Side-chain changes in a minibinder against a Planctomycetota sigma factor

The site on this RNA polymerase sigma factor from Planctomycetota poses a mixed chemical problem: nonpolar helical surfaces lie among charged side chains and loops. A binder has to cover the oily patches without burying unpaired charges or polar groups. The binder here has 69 residues and three helices. All structures and binding outcomes below come from computation, and none has been measured.

The target sequence, possibly one domain of the protein, is: MTQVDRPLFTDEAGQRDAAWVQAALAGEAVAFERLVDLYQRPAVGSAYRLLGNRDDAQDIVQEAFLRAYRSLDRLKEPSRFGPWLMRIVCNLSLNARRSRGTRATVTLDEKQGTDDRSSEFGERTGGPLRPEQVASGKELQEAIDAALETLPEKQRLSLVLFTIEGWAQKDIADMLECSIENVKWNVFQARRRLRVQLGNLLPG

The starting binder, which is the initial lead, is: DDDDDDDDDDDDWFERFRRERNTKLRAVRREHGLSDREYATLLILFGPYGPKYLPKVISRFLSFLARSR

In silico complex, binder last:
Amino acid sequence: MTQVDRPLFTDEAGQRDAAWVQAALAGEAVAFERLVDLYQRPAVGSAYRLLGNRDDAQDIVQEAFLRAYRSLDRLKEPSRFGPWLMRIVCNLSLNARRSRGTRATVTLDEKQGTDDRSSEFGERTGGPLRPEQVASGKELQEAIDAALETLPEKQRLSLVLFTIEGWAQKDIADMLECSIENVKWNVFQARRRLRVQLGNLLPG
Amino acid sequence: DDDDDDDDDDDDWFERFRRERNTKLRAVRREHGLSDREYATLLILFGPYGPKYLPKVISRFLSFLARSR
Repeated sequence: MTQVDRPLFTDEAGQRDAAWVQAALAGEAVAFERLVDLYQRPAVGSAYRLLGNRDDAQDIVQEAFLRAYRSLDRLKEPSRFGPWLMRIVCNLSLNARRSRGTRATVTLDEKQGTDDRSSEFGERTGGPLRPEQVASGKELQEAIDAALETLPEKQRLSLVLFTIEGWAQKDIADMLECSIENVKWNVFQARRRLRVQLGNLLPG
Repeated sequence: DDDDDDDDDDDDWFERFRRERNTKLRAVRREHGLSDREYATLLILFGPYGPKYLPKVISRFLSFLARSR
């Protein structure tokens, strides 16, 4: 898969990361730990949006950092560490989903995390937060995450990969085994559904 | 026009829209110091909205953030 720019990254972040990548390649073990500190939360967030399960997301991110550490010398542009890492995260997440979705014999109650959804979001077991329940930025972020979980899978994956992760539409289509037109339609539908669920938080 | 929205290529408007929107929202992120998660939330909230609605949507988003800071 071709590497693409994740929209969350800036030139300033790239310059900062380049220094840590170069130090890590020079043998300074603390330098890679700084990159982990910088990217762990965004990586878990991305994996969670793709997988829908926090424990799976944390496992994926741990594996992603191990792969990045072992392959750091293959990163041709040190300033591109962030996009490169997130590509590893997304690939691992999507491959894990594909393996389960393609040939899954269903022992899903543990992976579906019905208990996890209840315990993690107990005040909202019947659905996403309503706009009037959102009082803070943290609660807004949680409402968005919950709303994403209500979307049909390909719509959620298309939206996250396109909007947050910055994948080229061809790469999304190949990974999700659908047409480019379906990717565009899924992103449109995902946003339409979110607008309905979040009410007037999204202007019309 | 501003490089004209009427592309002949099926994919150009989709990629151009993403790039133009993200560029504008990066400036908002820099000005207000948004974290990666806050910025991801902003990106999701403000999908296919045109530039005319962006100030209203940003203002609403920032008011929610002020309550958590």

If the binder undergoes E15R, its complex with the target is predicted to form far less readily. Glu15, in the binder's first helix, only grazes target Gln169, and the arginine variant cannot be placed with confidence. The longer, positive side chain may fit poorly here, but the slight original contact does not explain so large a loss.

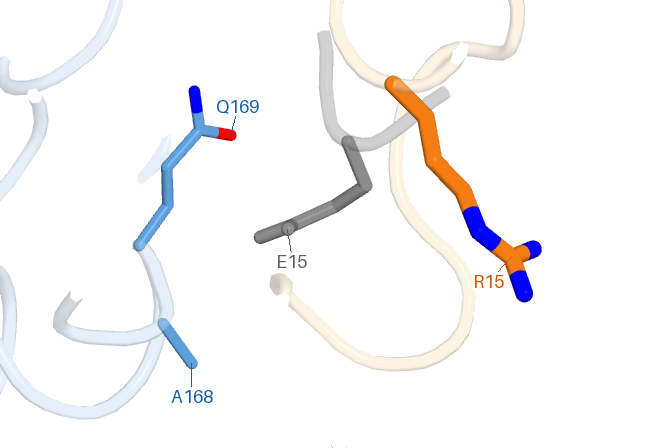
E15R near target Ala168 and Gln169, with the old side chain in gray, the new one in orange and target residues in blue. Each close-up shows one of several predicted models, with close polar atoms joined by dashes; some don't hold up in repeat predictions, and the text doesn't count them.

Looking at R18P, the predicted binding verdict is strongly unfavorable. Binder Arg18, also in the first helix, hydrogen-bonds to the backbone of target Phe162 and Trp167 and rests against Phe162. The variant has no reliable pose. Proline cannot make those side-chain bonds and may also distort the helix.

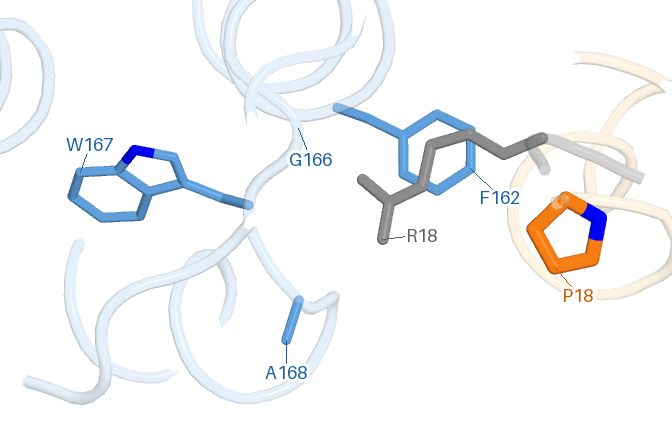
R18P, laid onto the earlier design's pose, with target Phe162, Gly166, Trp167 and Ala168.

The computed binding verdict for R37D is an improvement. In the binder's second helix, Arg37 lies against and hydrogen-bonds to target Gln141 and forms a salt bridge with Asp145. Aspartate instead pairs with target Arg41 and Arg49, which suggests that a negative charge finds better partners here. R37D is carried forward in the current lead.

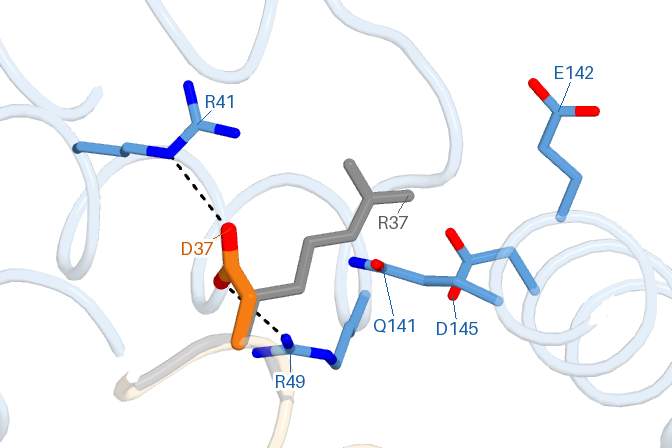
R37D with target Arg41, Arg49, Gln141, Glu142 and Asp145.

After R67L, the binder is expected to show a large loss in affinity relative to the current lead. Arginine and leucine both touch target Ala135 from this position late in the third helix. Binder Ser68 gains a hydrogen bond to the backbone of target Gly137, while binder Tyr49 loses target Leu198. These shifts hardly explain the penalty, though a partly exposed position may prefer a charged side chain.

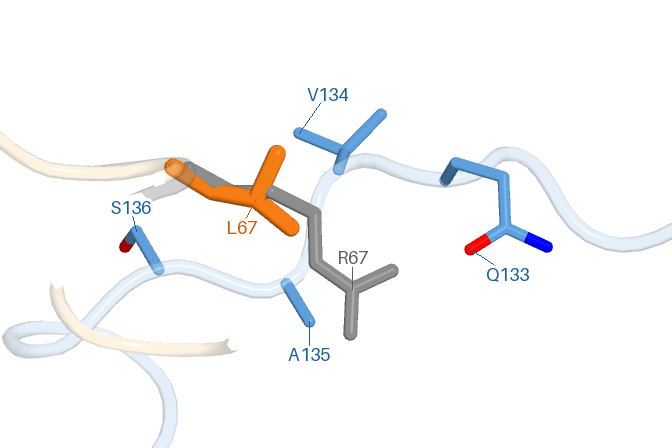
R67L beside target Gln133, Val134, Ala135 and Ser136.

With R29N, the complex is predicted to form less readily. In the current lead, first-helix Arg29 brushes target Pro7 and Thr10, and asparagine similarly brushes Asp5 and Pro7. Binder Tyr39 gains a hydrogen bond to the backbone of target Asp5, but binder Phe14, Glu15 and Tyr49 lose contact with target Val187, Gln169 and Leu198, respectively. The cost may arise from a shift across the interface.

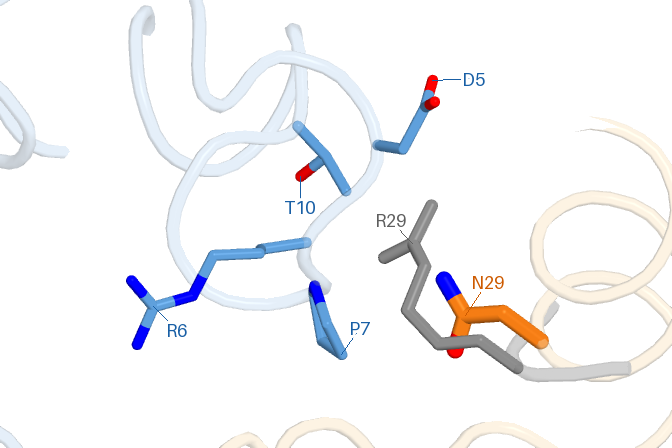
R29N near target Asp5, Arg6, Pro7 and Thr10.

For L65Y, the modelled binding verdict is very unfavorable. Leu65, in the third helix, scarcely reaches target Gly137, whereas tyrosine lies against it and hydrogen-bonds to its backbone. Binder Arg60 also gains contact with target Leu201, but Phe14, Glu15 and Tyr49 lose the same partners as with R29N. The larger ring may win its local bond at the expense of the overall fit.

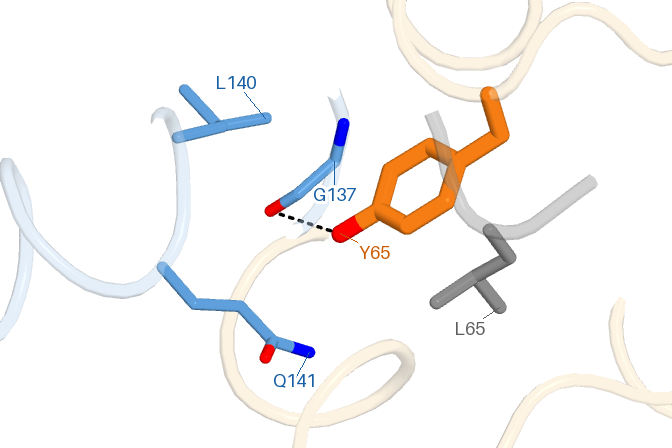
L65Y with target Gly137, Leu140 and Gln141.

Predicted binding is much worse with L43F in the binder. In the current lead, second-helix Leu43 lightly touches target Thr163 and Ile164, and phenylalanine leaves the pose uncertain. Both side chains are nonpolar, so the likelier difficulty is the size and rigidity of the ring.

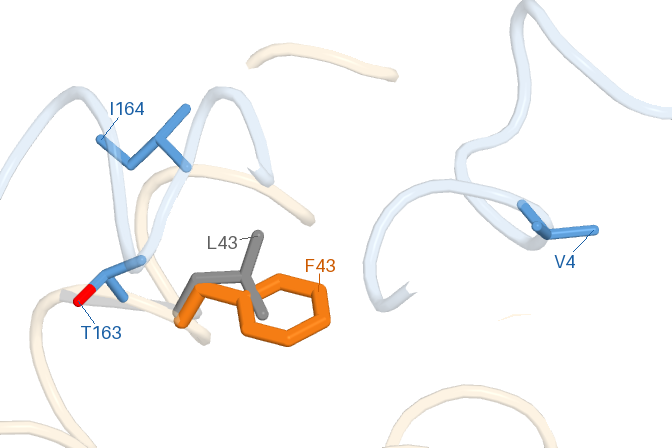
L43F near target Val4, Thr163 and Ile164.

After S35L, the binder is predicted to gain affinity over the current lead. Position 35 lies in the loop before the second helix, and neither serine nor leucine makes a persistent contact with the target. The contacts offer no explanation, although an effect on the binder's own fold is possible. S35L joins R37D in the current lead.

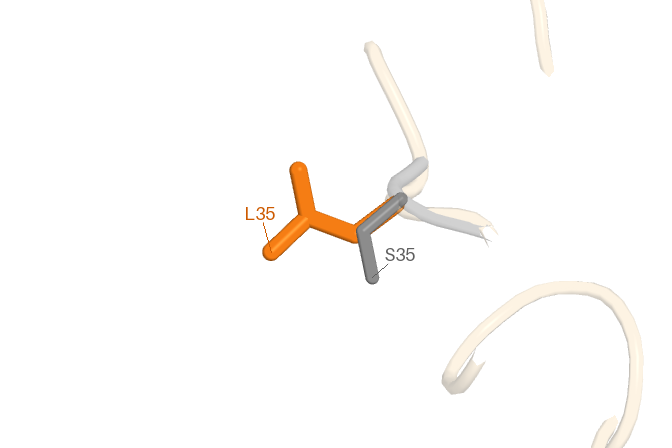
S35L, with no target residue close enough to be drawn.

If the binder undergoes R60M, the complex is expected to form much less readily. Third-helix Arg60 hydrogen-bonds to the backbone of target Leu201 and leans on Leu202, while methionine only rests against Leu201. Binder Arg29 gains target Pro7, but binder Tyr39, Leu43 and Pro48 lose target Leu8, Pro7 and Leu194, respectively. A nonpolar tip may be poorly suited to the exposed backbone of this target loop.

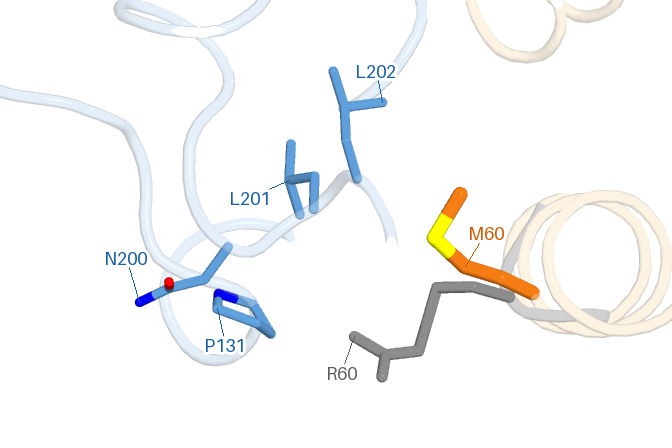
R60M with target Pro131, Asn200, Leu201 and Leu202.

Looking at F14M, the computed binding verdict is unfavorable. Phe14, in the binder's first helix, sits against target Phe162, Lys184 and Val187. Methionine keeps these neighbors and adds Gln169, so a flat, rigid ring probably fills this patch better than a flexible chain does.

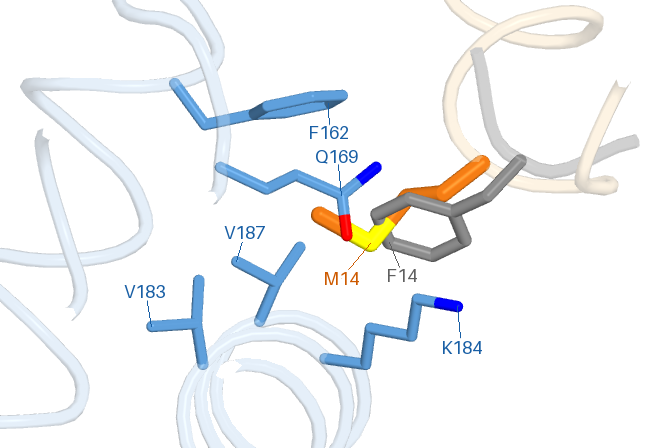
F14M among target Phe162, Gln169, Val183, Lys184 and Val187.

The predicted binding verdict for D36W is sharply worse. Asp36, at the start of the second helix, makes only glancing contact with target Leu8 and Pro42, and no dependable pose emerges with tryptophan. The bulky ring may crowd the site, or the helix may miss an acid that stabilizes its first turn.

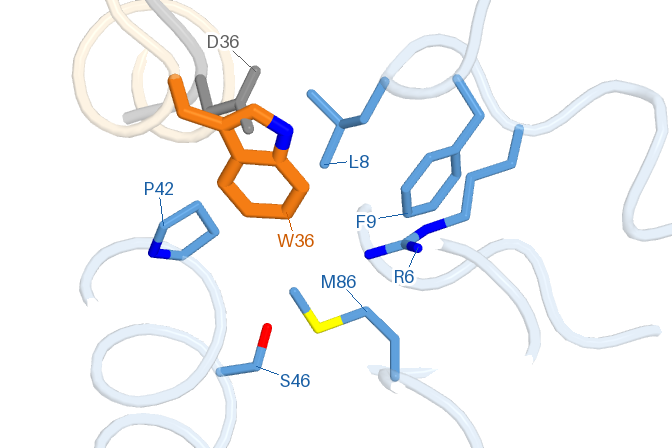
D36W near target Arg6, Leu8, Phe9, Pro42, Ser46 and Met86.

After R18L, the binder shows a large predicted loss in affinity. Leucine cannot reproduce the hydrogen bonds from Arg18 to the backbone of target Phe162 and Trp167, and the placement is again uncertain. Since leucine suits helices well, the two mutations here together suggest that arginine's reach and polar tip matter, beyond any distortion by proline.

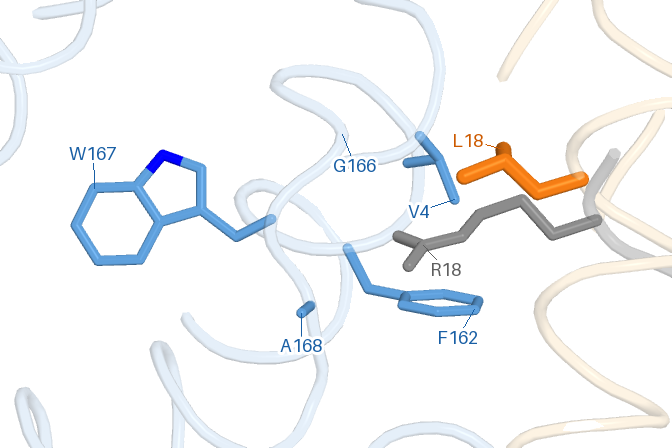
R18L with target Val4, Phe162, Gly166, Trp167 and Ala168.

With E15S, the complex is modelled to form far less readily. In the current lead, binder Glu15 hydrogen-bonds to target Gln169, and serine does so too. Binder Arg18 and Arg60 gain target Gly166 and Pro203, while binder Tyr39 and Leu43 lose target Leu8 and Pro7. The bond alone does not explain the result, and glutamate's negative charge, absent from both arginine and serine, may be what counts.

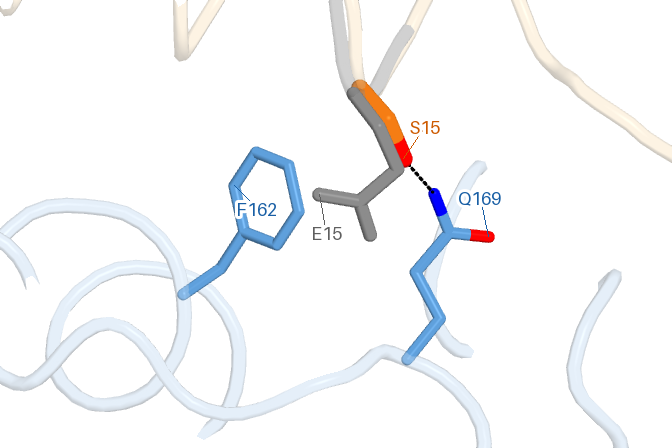
E15S beside target Phe162 and Gln169.

For P48V, the predicted binding verdict is favorable. Second-helix Pro48 contacts target Arg191, Leu194 and Arg195, and its backbone hydrogen-bonds to Arg195. Valine keeps all but the Arg191 contact, and binder Trp13 now settles against target Phe162, Val187 and Arg191. Binder Glu15 and Arg18 lose their hydrogen bonds to target Gln169 and the Phe162 backbone, but binder Arg21 is no longer close to the like charge of target Arg191. Better burial of Trp13 and less repulsion plausibly outweigh those losses. P48V is added to the current lead.

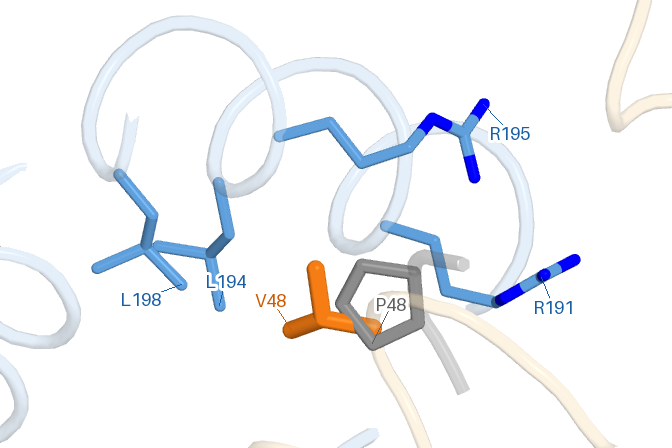
P48V with target Arg191, Leu194, Arg195 and Leu198.

Computed binding holds about steady with F64E in the binder. Third-helix Phe64 touches target Val134, Leu140 and Leu201 and shares a backbone hydrogen bond with Gly137, whereas glutamate retains only Leu140. Binder Ser68 moves from target Ser136 to Gly137, binder Arg21 loses its bond to the Phe162 backbone, and binder Ile44 loses target Leu148. The contacts do not explain this tolerance, but the ring appears dispensable. The current lead keeps Phe64.

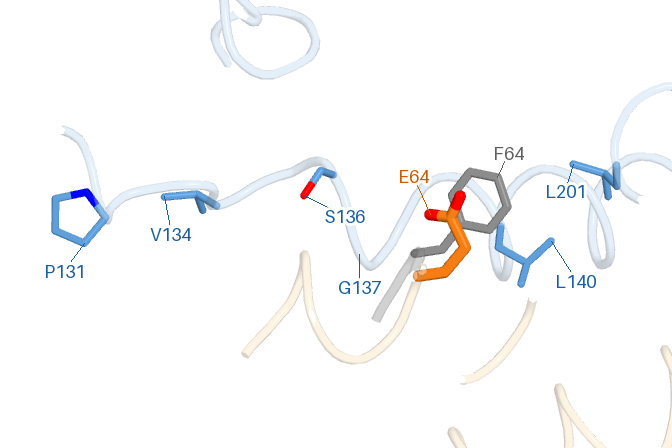
F64E among target Pro131, Val134, Ser136, Gly137, Leu140 and Leu201.

After I44P, the binder is expected to lose affinity relative to the current lead. From the second helix, Ile44 reaches a hydrophobic cluster of target Ile144, Leu148, Leu159 and Ile164, and proline reaches only the isoleucines. Binder Ala40 also loses target Ile164, although binder Phe61 gains target Leu140. The shorter side chain probably underfills the cluster and may strain the helix.

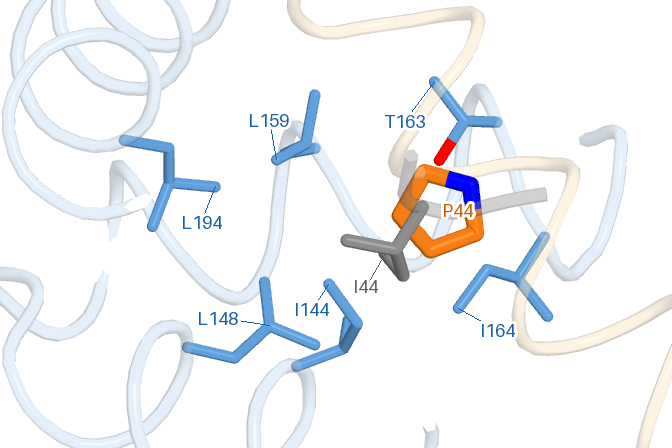
I44P with target Ile144, Leu148, Leu159, Thr163, Ile164 and Leu194.

If the binder undergoes R60Q, the complex is predicted to form about as readily. Glutamine keeps the contact with target Leu202 but loses both the contact and the backbone hydrogen bond with Leu201, while binder Arg67 gains target Ser136. That bond therefore seems unnecessary. The contrast with methionine suggests that polarity is enough here, although that mutation was made on an earlier lead. Arg60 is retained.

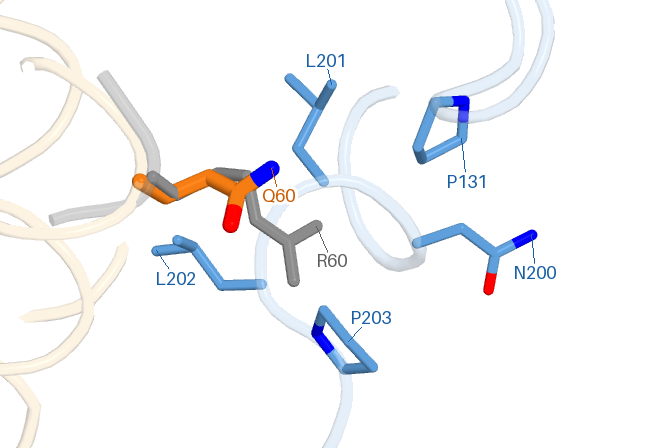
R60Q near target Pro131, Asn200, Leu201, Leu202 and Pro203.

Looking at V48Q, the modelled binding verdict is strongly unfavorable. Like valine, glutamine touches target Leu194, but it also contacts Arg191 and hydrogen-bonds to the backbone of Arg195. The remote effects of P48V reverse: binder Trp13 leaves its patch, Glu15 and Arg18 regain their bonds, and Arg21 again approaches target Arg191. Proline and glutamine both touch Arg191, so compact, nonpolar valine may succeed by leaving it available to Trp13.

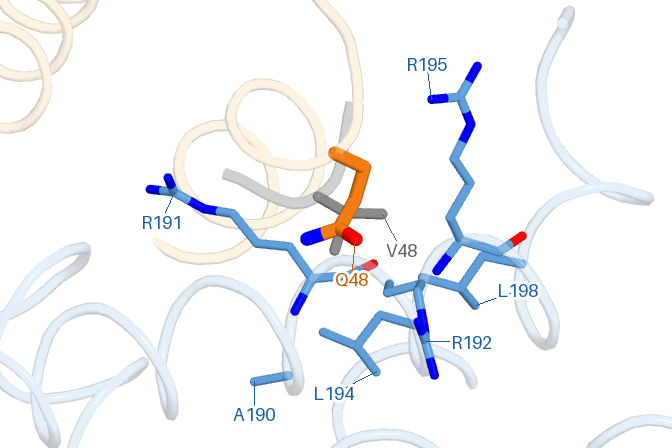
V48Q with target Ala190, Arg191, Arg192, Leu194, Arg195 and Leu198.

The best design overall carries S35L, R37D and P48V. It is predicted to bind far better than the starting binder, and its interface is modelled with confidence.

Its sequence is: DDDDDDDDDDDDWFERFRRERNTKLRAVRREHGLLDDEYATLLILFGVYGPKYLPKVISRFLSFLARSR

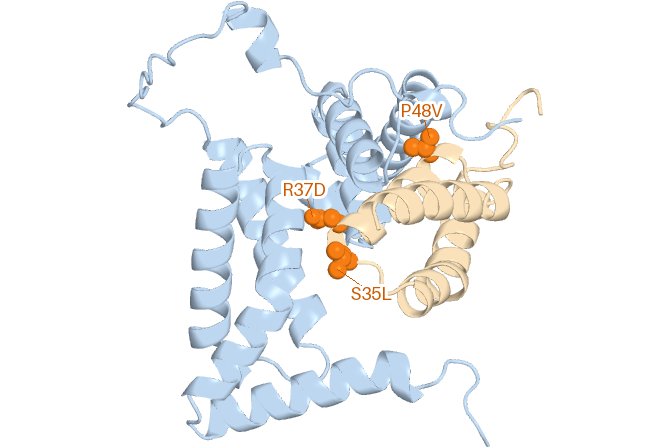
The whole final complex, with the target in pale blue, the binder in pale orange and the side chains that differ from the start as orange spheres.

The predictions favor a hydrophobic center with matched charges around it. Binder position 44 suits a full-sized aliphatic side chain against target Ile144, Leu148, Leu159 and Ile164, and position 48 a compact nonpolar one beside target Leu194 and Arg195. Aromatic Phe14 covers the target's Phe162 and Val187 patch together with Trp13, which was not itself varied. Around these, the favored choices are an acid at binder position 37 facing target Arg41, arginine at 18 near target Phe162, and a polar side chain at 60. Glu15, Arg29, Asp36 and Arg67 are worth keeping, and leucine is preferred to serine at 35 for reasons that remain unclear. Position 64 tolerates glutamate.

The predictions disfavor proline at binder positions 18 and 44, larger rings at 36, 43 and 65, nonpolar replacements for arginine at 18, 60 and 67, and glutamine at 48. They also caution against counting on an added hydrogen bond, which can come with a poorer fit elsewhere on this target.